Nanobody variants against a bacterial Pleckstrin homology domain-containing protein

The target was a Pleckstrin homology domain-containing protein from Bacillales: MKQIAVQPYYKIEREITGREQKYLTDEREMVLYEDRLITHRREFPLCDIFDMSYRKLGAGEGLFYLHTSKGVFSYTIRKDPTRFIRAFKENGPKRQQTGTYRY

The starting nanobody was: EVQLLESGGGEVQPGGSLRLSCAASGFTVSSYMMSWYRQAPGKQREWVSTIDTGGDTEYAESVKGRFTISRDNAKNTLYLQMSSLRAEDTAVYYCARLDLIPDDESVLIPTVWGQGTLVTVKP

Modelled complex:
């Protein structure tokens, strides 16, 4: 299974121990393959992903969204996802070998 | 009680336009991620468009450039402006409120649905 692109993301976890709380950062990656996208916890066949989108928050952070048949999954990112989204869009359509893309 | 009520569906010729409305009660539309879905006869329900709490919008590839999602906070109403309609847009259209399901990688899923409004694009 050929790896096409990688998008780093992270999760900040709030951990409460007694009366105290701590914030931990878990660094993760999602990986785009020819037929699927795999995150730390989930695997998505590409046919189940309708679109990807991104919104900048500031301080070098943003929200990355997967719009899927199962819901909208959000991921916190620091790396600009433009190249990752482009790789998804160029890989997803089955029509590139038969003619012009019709959007 | 929490409710969504769609309206504005009907019959239209190819290339025509319709505006769907989704009146919400029991909650504030701008406080939730809101979406439109559609279901054609014999097919699975599919995602059409989403507007988040910040007002940023997203669209399924099949409707980009033709559909516009919006909301009117004063009327607590979600809209879908549809133009350049095609036969394949024929479906029952549903609005939905997405709720956060806590998880290690949390997901927003539609948990409140309207009854739907039928859009028919004549061949």
């Amino acid at each position: 299974m050929k790896q096409i692109a990688v998008q780093p993301y992270y999760k900040i976890e709030r951990e409460i121990t007694g009366r105290e709380q701590k914030y931990l950062t878990d660094e993760r990656e999602m990986v785009l393959y020819e037929d699927r996208l795999i995150t730390h916890r989930r695997e998505f066949p590409l046919c189940d992903i309708f679109d990807m989108s991104y919104r900048k928050l500031g301080a070098g952070e943003g929200l990355f969204y997967l719009h899927t048949s199962k819901g909208v999954f959000s991921y916190t990112i620091r790396k600009d996802p433009t190249r990752f989204i482009r790789a998804f869009k160029e890989n997803g359509p089955k029509r590139q070998q038969t003619g012009t893309y019709r959007y | 009680e929490v409710q969504l009520l769609e309206s504005g569906g009907g019959e239209v010729q190819p290339g025509g336009s319709l505006r769907l409305s989704c009146a919400a009660s029991g909650f504030t539309v701008s406080s939730y991620m809101m979406s439109w879905y559609r279901q054609a006869p014999g097919k699975q329900r599919e995602w059409v468009s989403t507007i988040d709490t910040g007002g940023d919008t997203e669209y399924a590839e099949s409707v980009k450039g033709r559909f516009t999602i919006s909301r009117d906070n004063a009327k607590n109403t979600l809209y879908l402006q549809m133009s350049s309609l095609r036969a394949e847009d024929t479906a029952v259209y549903y609005c939905a409120r997405l709720d956060l399901i806590p998880d290690d990688e949390s997901v927003l899923i539609p948990t409140v649905w309207g009854q739907g409004t039928l859009v028919t694009v004549k061949p």

All structures and changes in binding described here were predicted by computation, and none was measured.

The first mutant, E105D/V107I/L108T, altered CDR3 of the starting design, which served as the initial reference (numbering is sequential along each chain). Binder E105 had formed a salt bridge with target R28, hydrogen-bonded to Y9, T39 and R42, and lain against R41. Binder V107 had rested on target G71 and F73, while L108 paired its backbone with that of target V72. Computed binding went down. The mutant could not be placed reliably on the target, and no single mutation could be blamed.

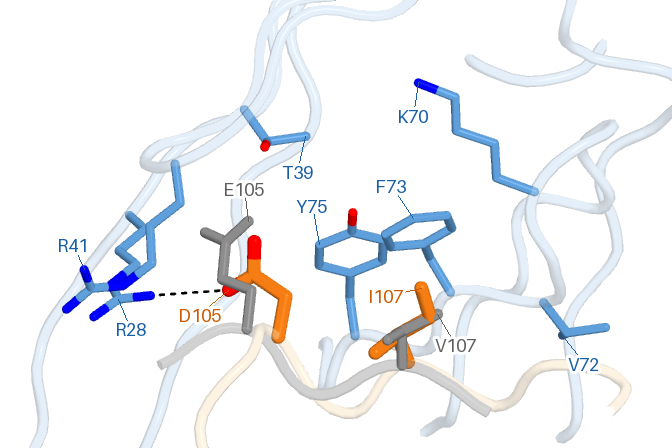
E105D and V107I are shown with old side chains in gray and new ones in orange, near target R28, T39, R41 and F73 in blue. Only one of the repeated predictions is pictured each time, with dashes for its possible hydrogen bonds; only those that persist from model to model count as bonds in the text.

D104E/E105Y changed E105 together with its neighbor D104, which had formed salt bridges with target K11, R28 and R41. This pair underperformed in silico. No dependable model of the complex emerged, but replacing an acid with a bulky ring plausibly suited this basic patch poorly.

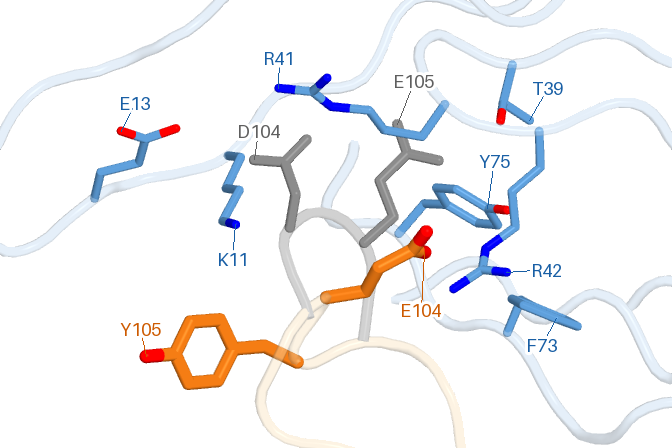
D104E/E105Y is laid onto the reference pose, beside target K11, E13, T39, R41 and R42.

E105M, on its own, replaced the glutamate that had linked target Y9, T39 and R28. Computed binding fell, and the binding mode was uncertain. Methionine has similar reach but no charge and little capacity for hydrogen bonding, which suggested that the carboxylate itself mattered.

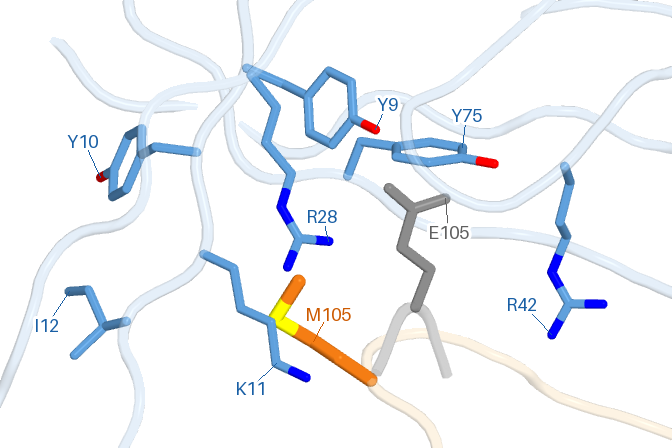
E105M is superimposed on the reference pose, with target Y9, K11, R28, R42 and Y75.

In CDR2, E58H exchanged a glutamate that had hydrogen-bonded to target S53 and leaned on S53 and H67. The mutant outperformed the start by a wide margin in silico and became the reference. Histidine kept those contacts and added a hydrogen bond to target D51. The nanobody also shifted: its E105 gained a hydrogen bond to the backbone of target R41, its W47 left target H67, and its D56 lost a salt bridge to target R55. A likely reason for the gain was the removal of a negative charge close to target D51, perhaps helped by the new bonds.

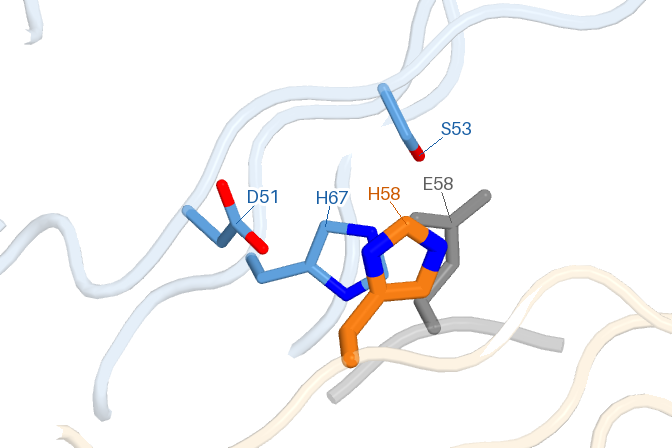
E58H is shown with target D51, S53 and H67.

G54R/L98V combined a mutation at binder G54, which had only grazed target R55, with a shortening of L98, which had sat against target V72. Computed binding dropped steeply, leaving no trustworthy pose. An arginine near target R55 could have been repelled, and valine might have fallen short of V72, but the two effects were not separated.

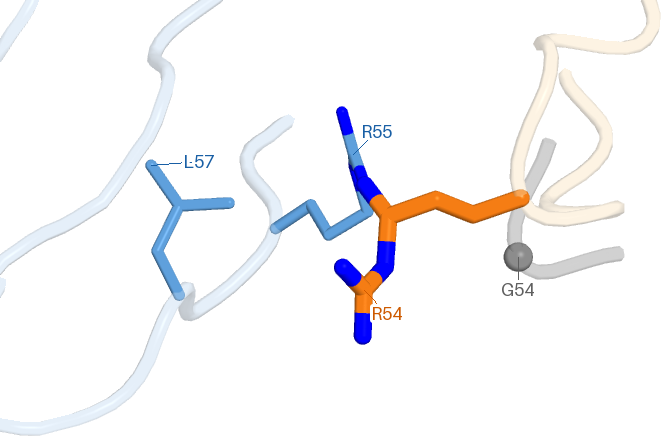
G54R is shown near target R55 and L57.

In D56G/S106P, the binder lost an aspartate that by then merely brushed target Y54, and a serine whose backbone hydrogen-bonded to that of target S74. Computed binding went up, and both mutations joined H58 in the reference. G56 made no persistent contact, while P106 preserved the backbone bond. Binder D104 now packed against target K11, although E105 lost its backbone hydrogen bond with target R42. Proline may have stiffened CDR3 in a shape suited to the target strand, though the gain could also have come from position 56.

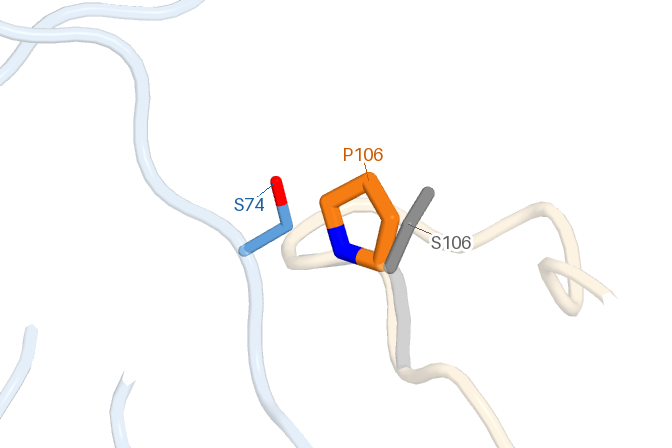
S106P is shown beside target S74.

E105T shortened the binder side chain that engaged target R28, Y9, T39 and Y75 and the backbone of H40 and R41. It underperformed severely in silico. In a shifted pose, threonine touched only target F73 and Y75, and binder D104 no longer packed against target K11. The polar network at 105 was gone, presumably because threonine had neither the length nor the charge to sustain it.

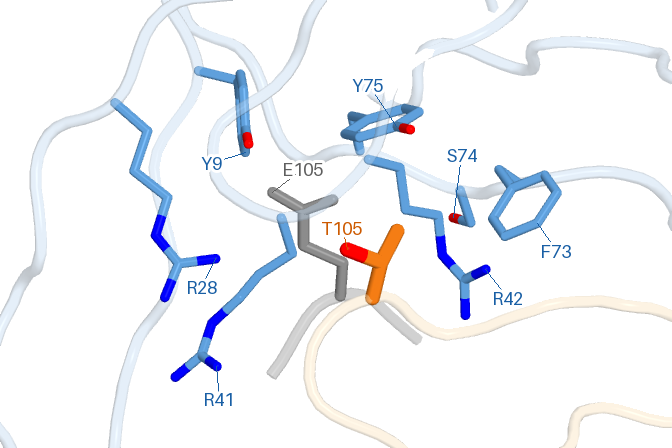
E105T is shown among target Y9, R28, R41, F73 and Y75.

D104S/E105K/L108M replaced both acids facing target R28 and R41, along with the leucine lying on target V72. The result was a large fall in computed binding. The complex could not be modelled with confidence, but a lysine directed at arginines, with the adjacent acid also removed, would be expected to turn attraction into repulsion.

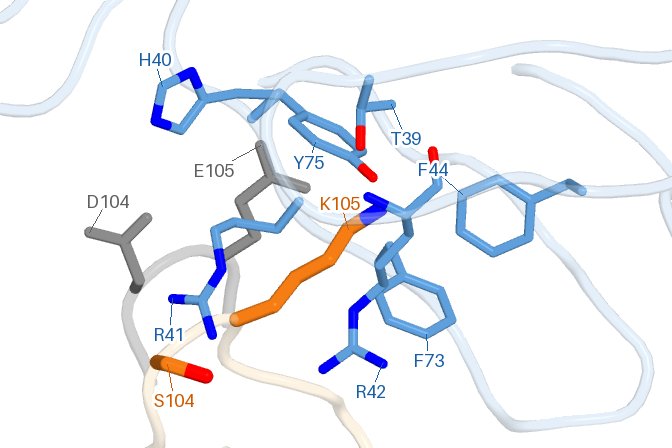
D104S and E105K are laid onto the reference pose, near target T39, H40, R41 and R42.

M33L/H58N changed the CDR1 methionine that covered target Y65 and V72, and the histidine that bonded to target D51 and rested on H67. Computed binding was essentially unchanged, so the reference stayed. Leucine covered the same residues, and asparagine hydrogen-bonded to target D51 and S53 while still touching H67. The binder framework picked up contacts with target T100 and Y101, whereas binder L108 lost its packing on target V72. Both replacements appeared to be adequate stand-ins, and position 58 evidently did not require a ring.

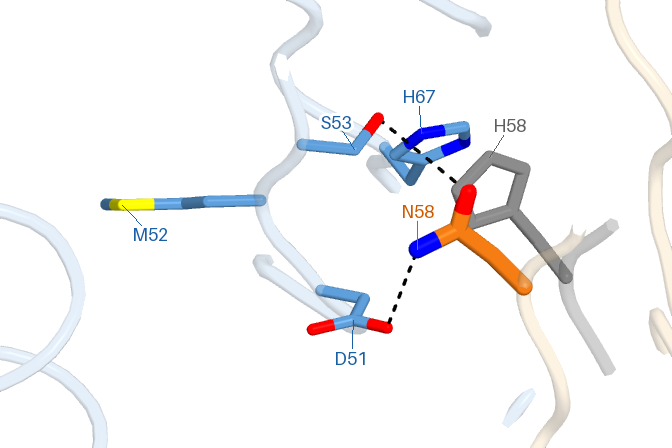
H58N is shown with target D51, M52, S53 and H67.

D104Y/P106A removed the aspartate bridging target R28 and R41, and the proline paired with target S74. This mutant fell far below the reference in silico and gave no reliable pose. Lost charge and a more flexible loop were both plausible causes, though neither was tested alone.

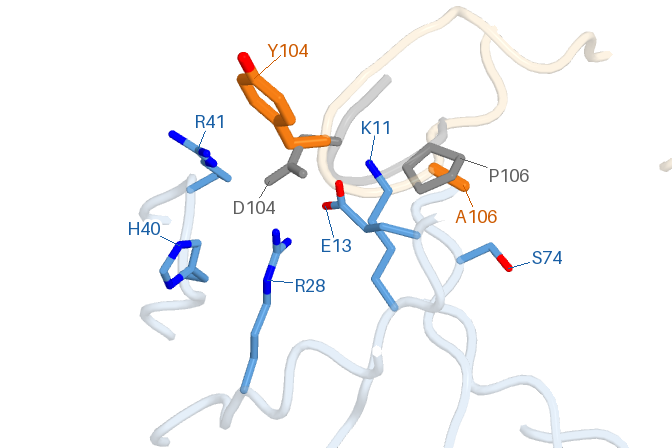
D104Y/P106A is shown with target K11, E13, R28, R41 and S74.

V107L enlarged the binder valine seated on target G71 and F73. Computed binding went down. Leucine retained both contacts and also reached target V72, so the contacts did not explain the loss. Possibly the compact, beta-branched valine better supported an extended backbone alongside the target strand.

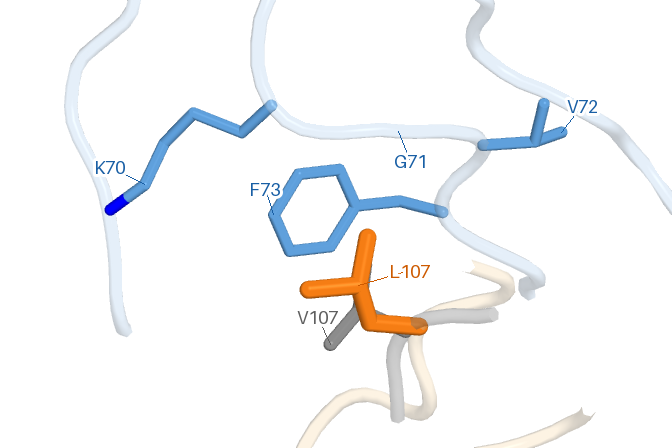
V107L is shown against target K70, G71, V72 and F73.

H58N/D104Y/L108F altered the binder's contacts with target D51 and H67, with the basic patch, and with V72, respectively. It performed about as well as the reference in silico and was not carried forward. N58 bonded to target D51 and S53, and F108 kept the leucine's contacts. Y104 lay against target K11, H40 and R41 and hydrogen-bonded to R28, while binder E105 lost its salt bridge to R28 and gained a hydrogen bond to target Y75. Tyrosine thus seemed able to substitute packing for charge in this setting, although the other mutations may have offset a cost.

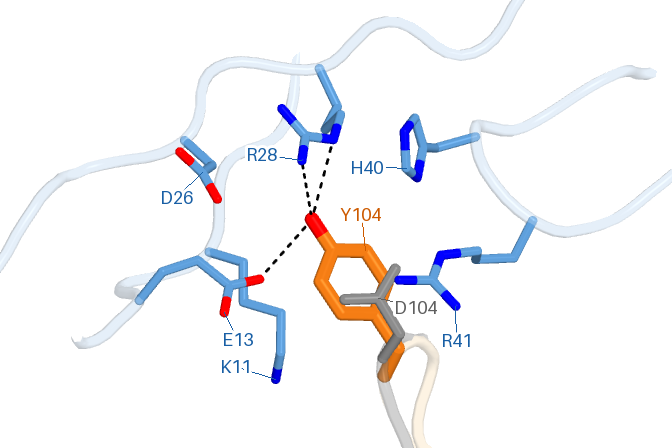
D104Y is shown among target K11, E13, R28, H40 and R41.

I109L swapped a binder residue that only skimmed target K70 and G71. Computed binding held steady, and the reference was retained. Leucine made the same marginal contact, probably too slight for the difference in branching to matter.

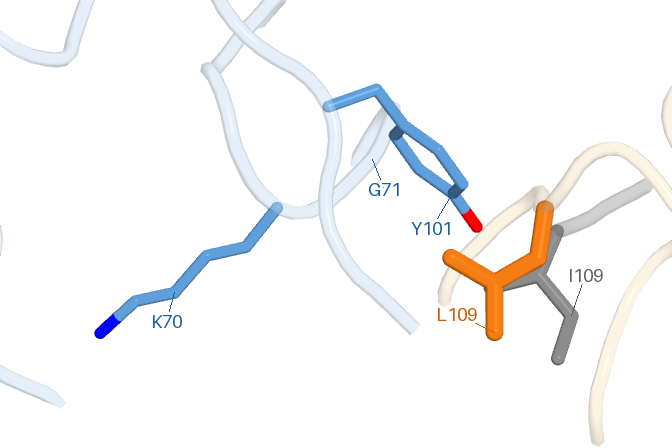
I109L is shown near target K70, G71 and Y101.

M33V/D104I/P106R replaced the methionine on target Y65 and V72, the aspartate at R28 and R41, and the proline opposite S74. The mutant underperformed heavily in silico, and its placement was unresolved. Isoleucine could offer none of the side-chain polar bonds of aspartate or tyrosine, arginine added positive charge near a basic surface, and valine had less reach than methionine. Any of these might have contributed.

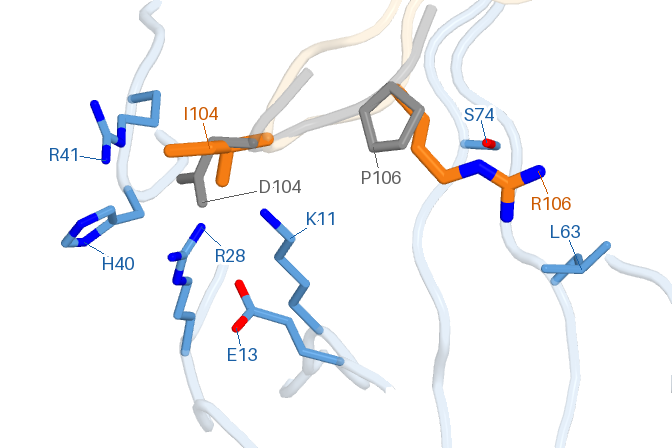
D104I and P106R are shown with target K11, R28, R41, L63 and S74.

M33R/T53Y changed the same methionine on target Y65 and V72, plus a CDR2 threonine that scarcely reached target R55. Computed binding declined sharply. Without a credible pose the cause remained uncertain, but a charge on that hydrophobic patch would probably be costly, and tyrosine may have crowded the interface.

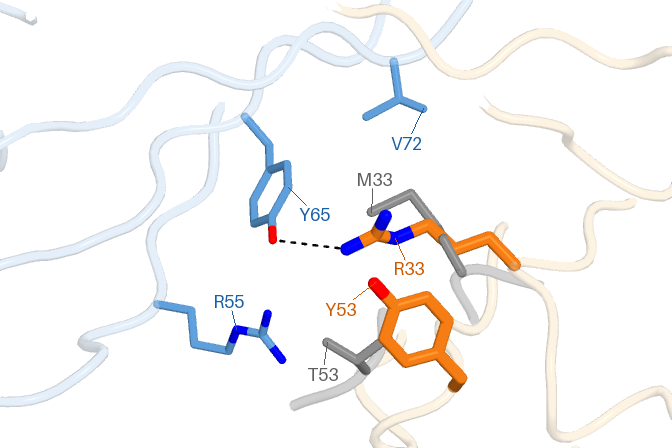
M33R/T53Y is shown with target R55, Y65 and V72.

M33F/H58V/L108Y put aromatic rings at the binder positions that lay on target V72, with M33 also touching Y65, and replaced the histidine bonded to target D51. It outperformed the reference in silico and took its place. F33 and Y108 preserved their predecessors' contacts, and V58 rested on target H67 without the hydrogen bond to D51. Binder D52 gained contact with target Y65, while binder K64 moved near the like-charged target K89. The rings may have covered the hydrophobic patch more fully, although no mutation was isolated. That valine was accepted also suggested that the earlier gain at 58 owed more to losing the acid than to adding a hydrogen bond.

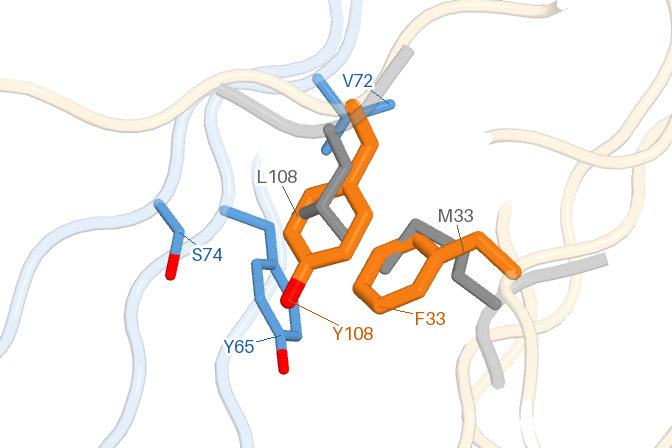
M33F and L108Y are shown with target Y65, V72 and S74.

This mutant was the best overall, carrying M33F/D56G/E58V/S106P/L108Y relative to the start and far outperforming it in silico. Its sequence was: EVQLLESGGGEVQPGGSLRLSCAASGFTVSSYFMSWYRQAPGKQREWVSTIDTGGGTVYAESVKGRFTISRDNAKNTLYLQMSSLRAEDTAVYYCARLDLIPDDEPVYIPTVWGQGTLVTVKP

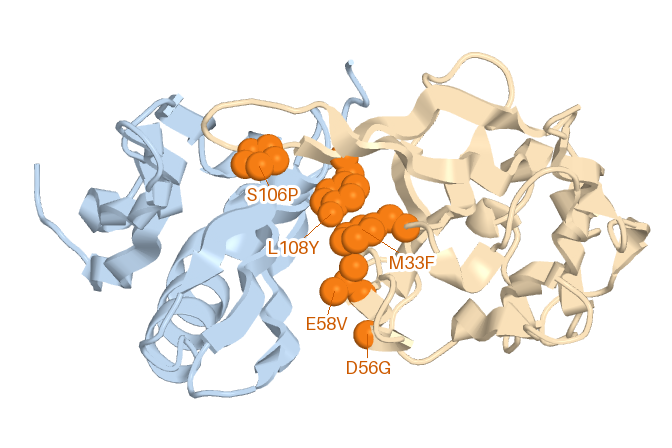
The final complex is shown with the target in pale blue, the binder in pale orange, and side chains that differ from the start as orange spheres.

Taken together, the predictions favored a binder whose CDR3 brought acidic side chains to the basic patch around target R28 and R41. Glutamate at binder position 105 was the clearest preference, apparently for both reach and charge, since every mutant that replaced it did worse. Aspartate suited 104, with tyrosine tolerated in one combination. Binder positions 106 and 108 paired their backbones with target S74 and V72, and the best design held proline and tyrosine there, with a compact valine between them.

Outside CDR3, the predictions favored a sizeable hydrophobic residue at binder position 33, over target Y65 and V72, and a non-acidic residue at 58, against target H67. They argued against an acid near target D51 and a larger side chain at binder 107. They also disfavored new positive charges at binder 33, 54, 105 or 106, although each of those was tried only alongside other mutations.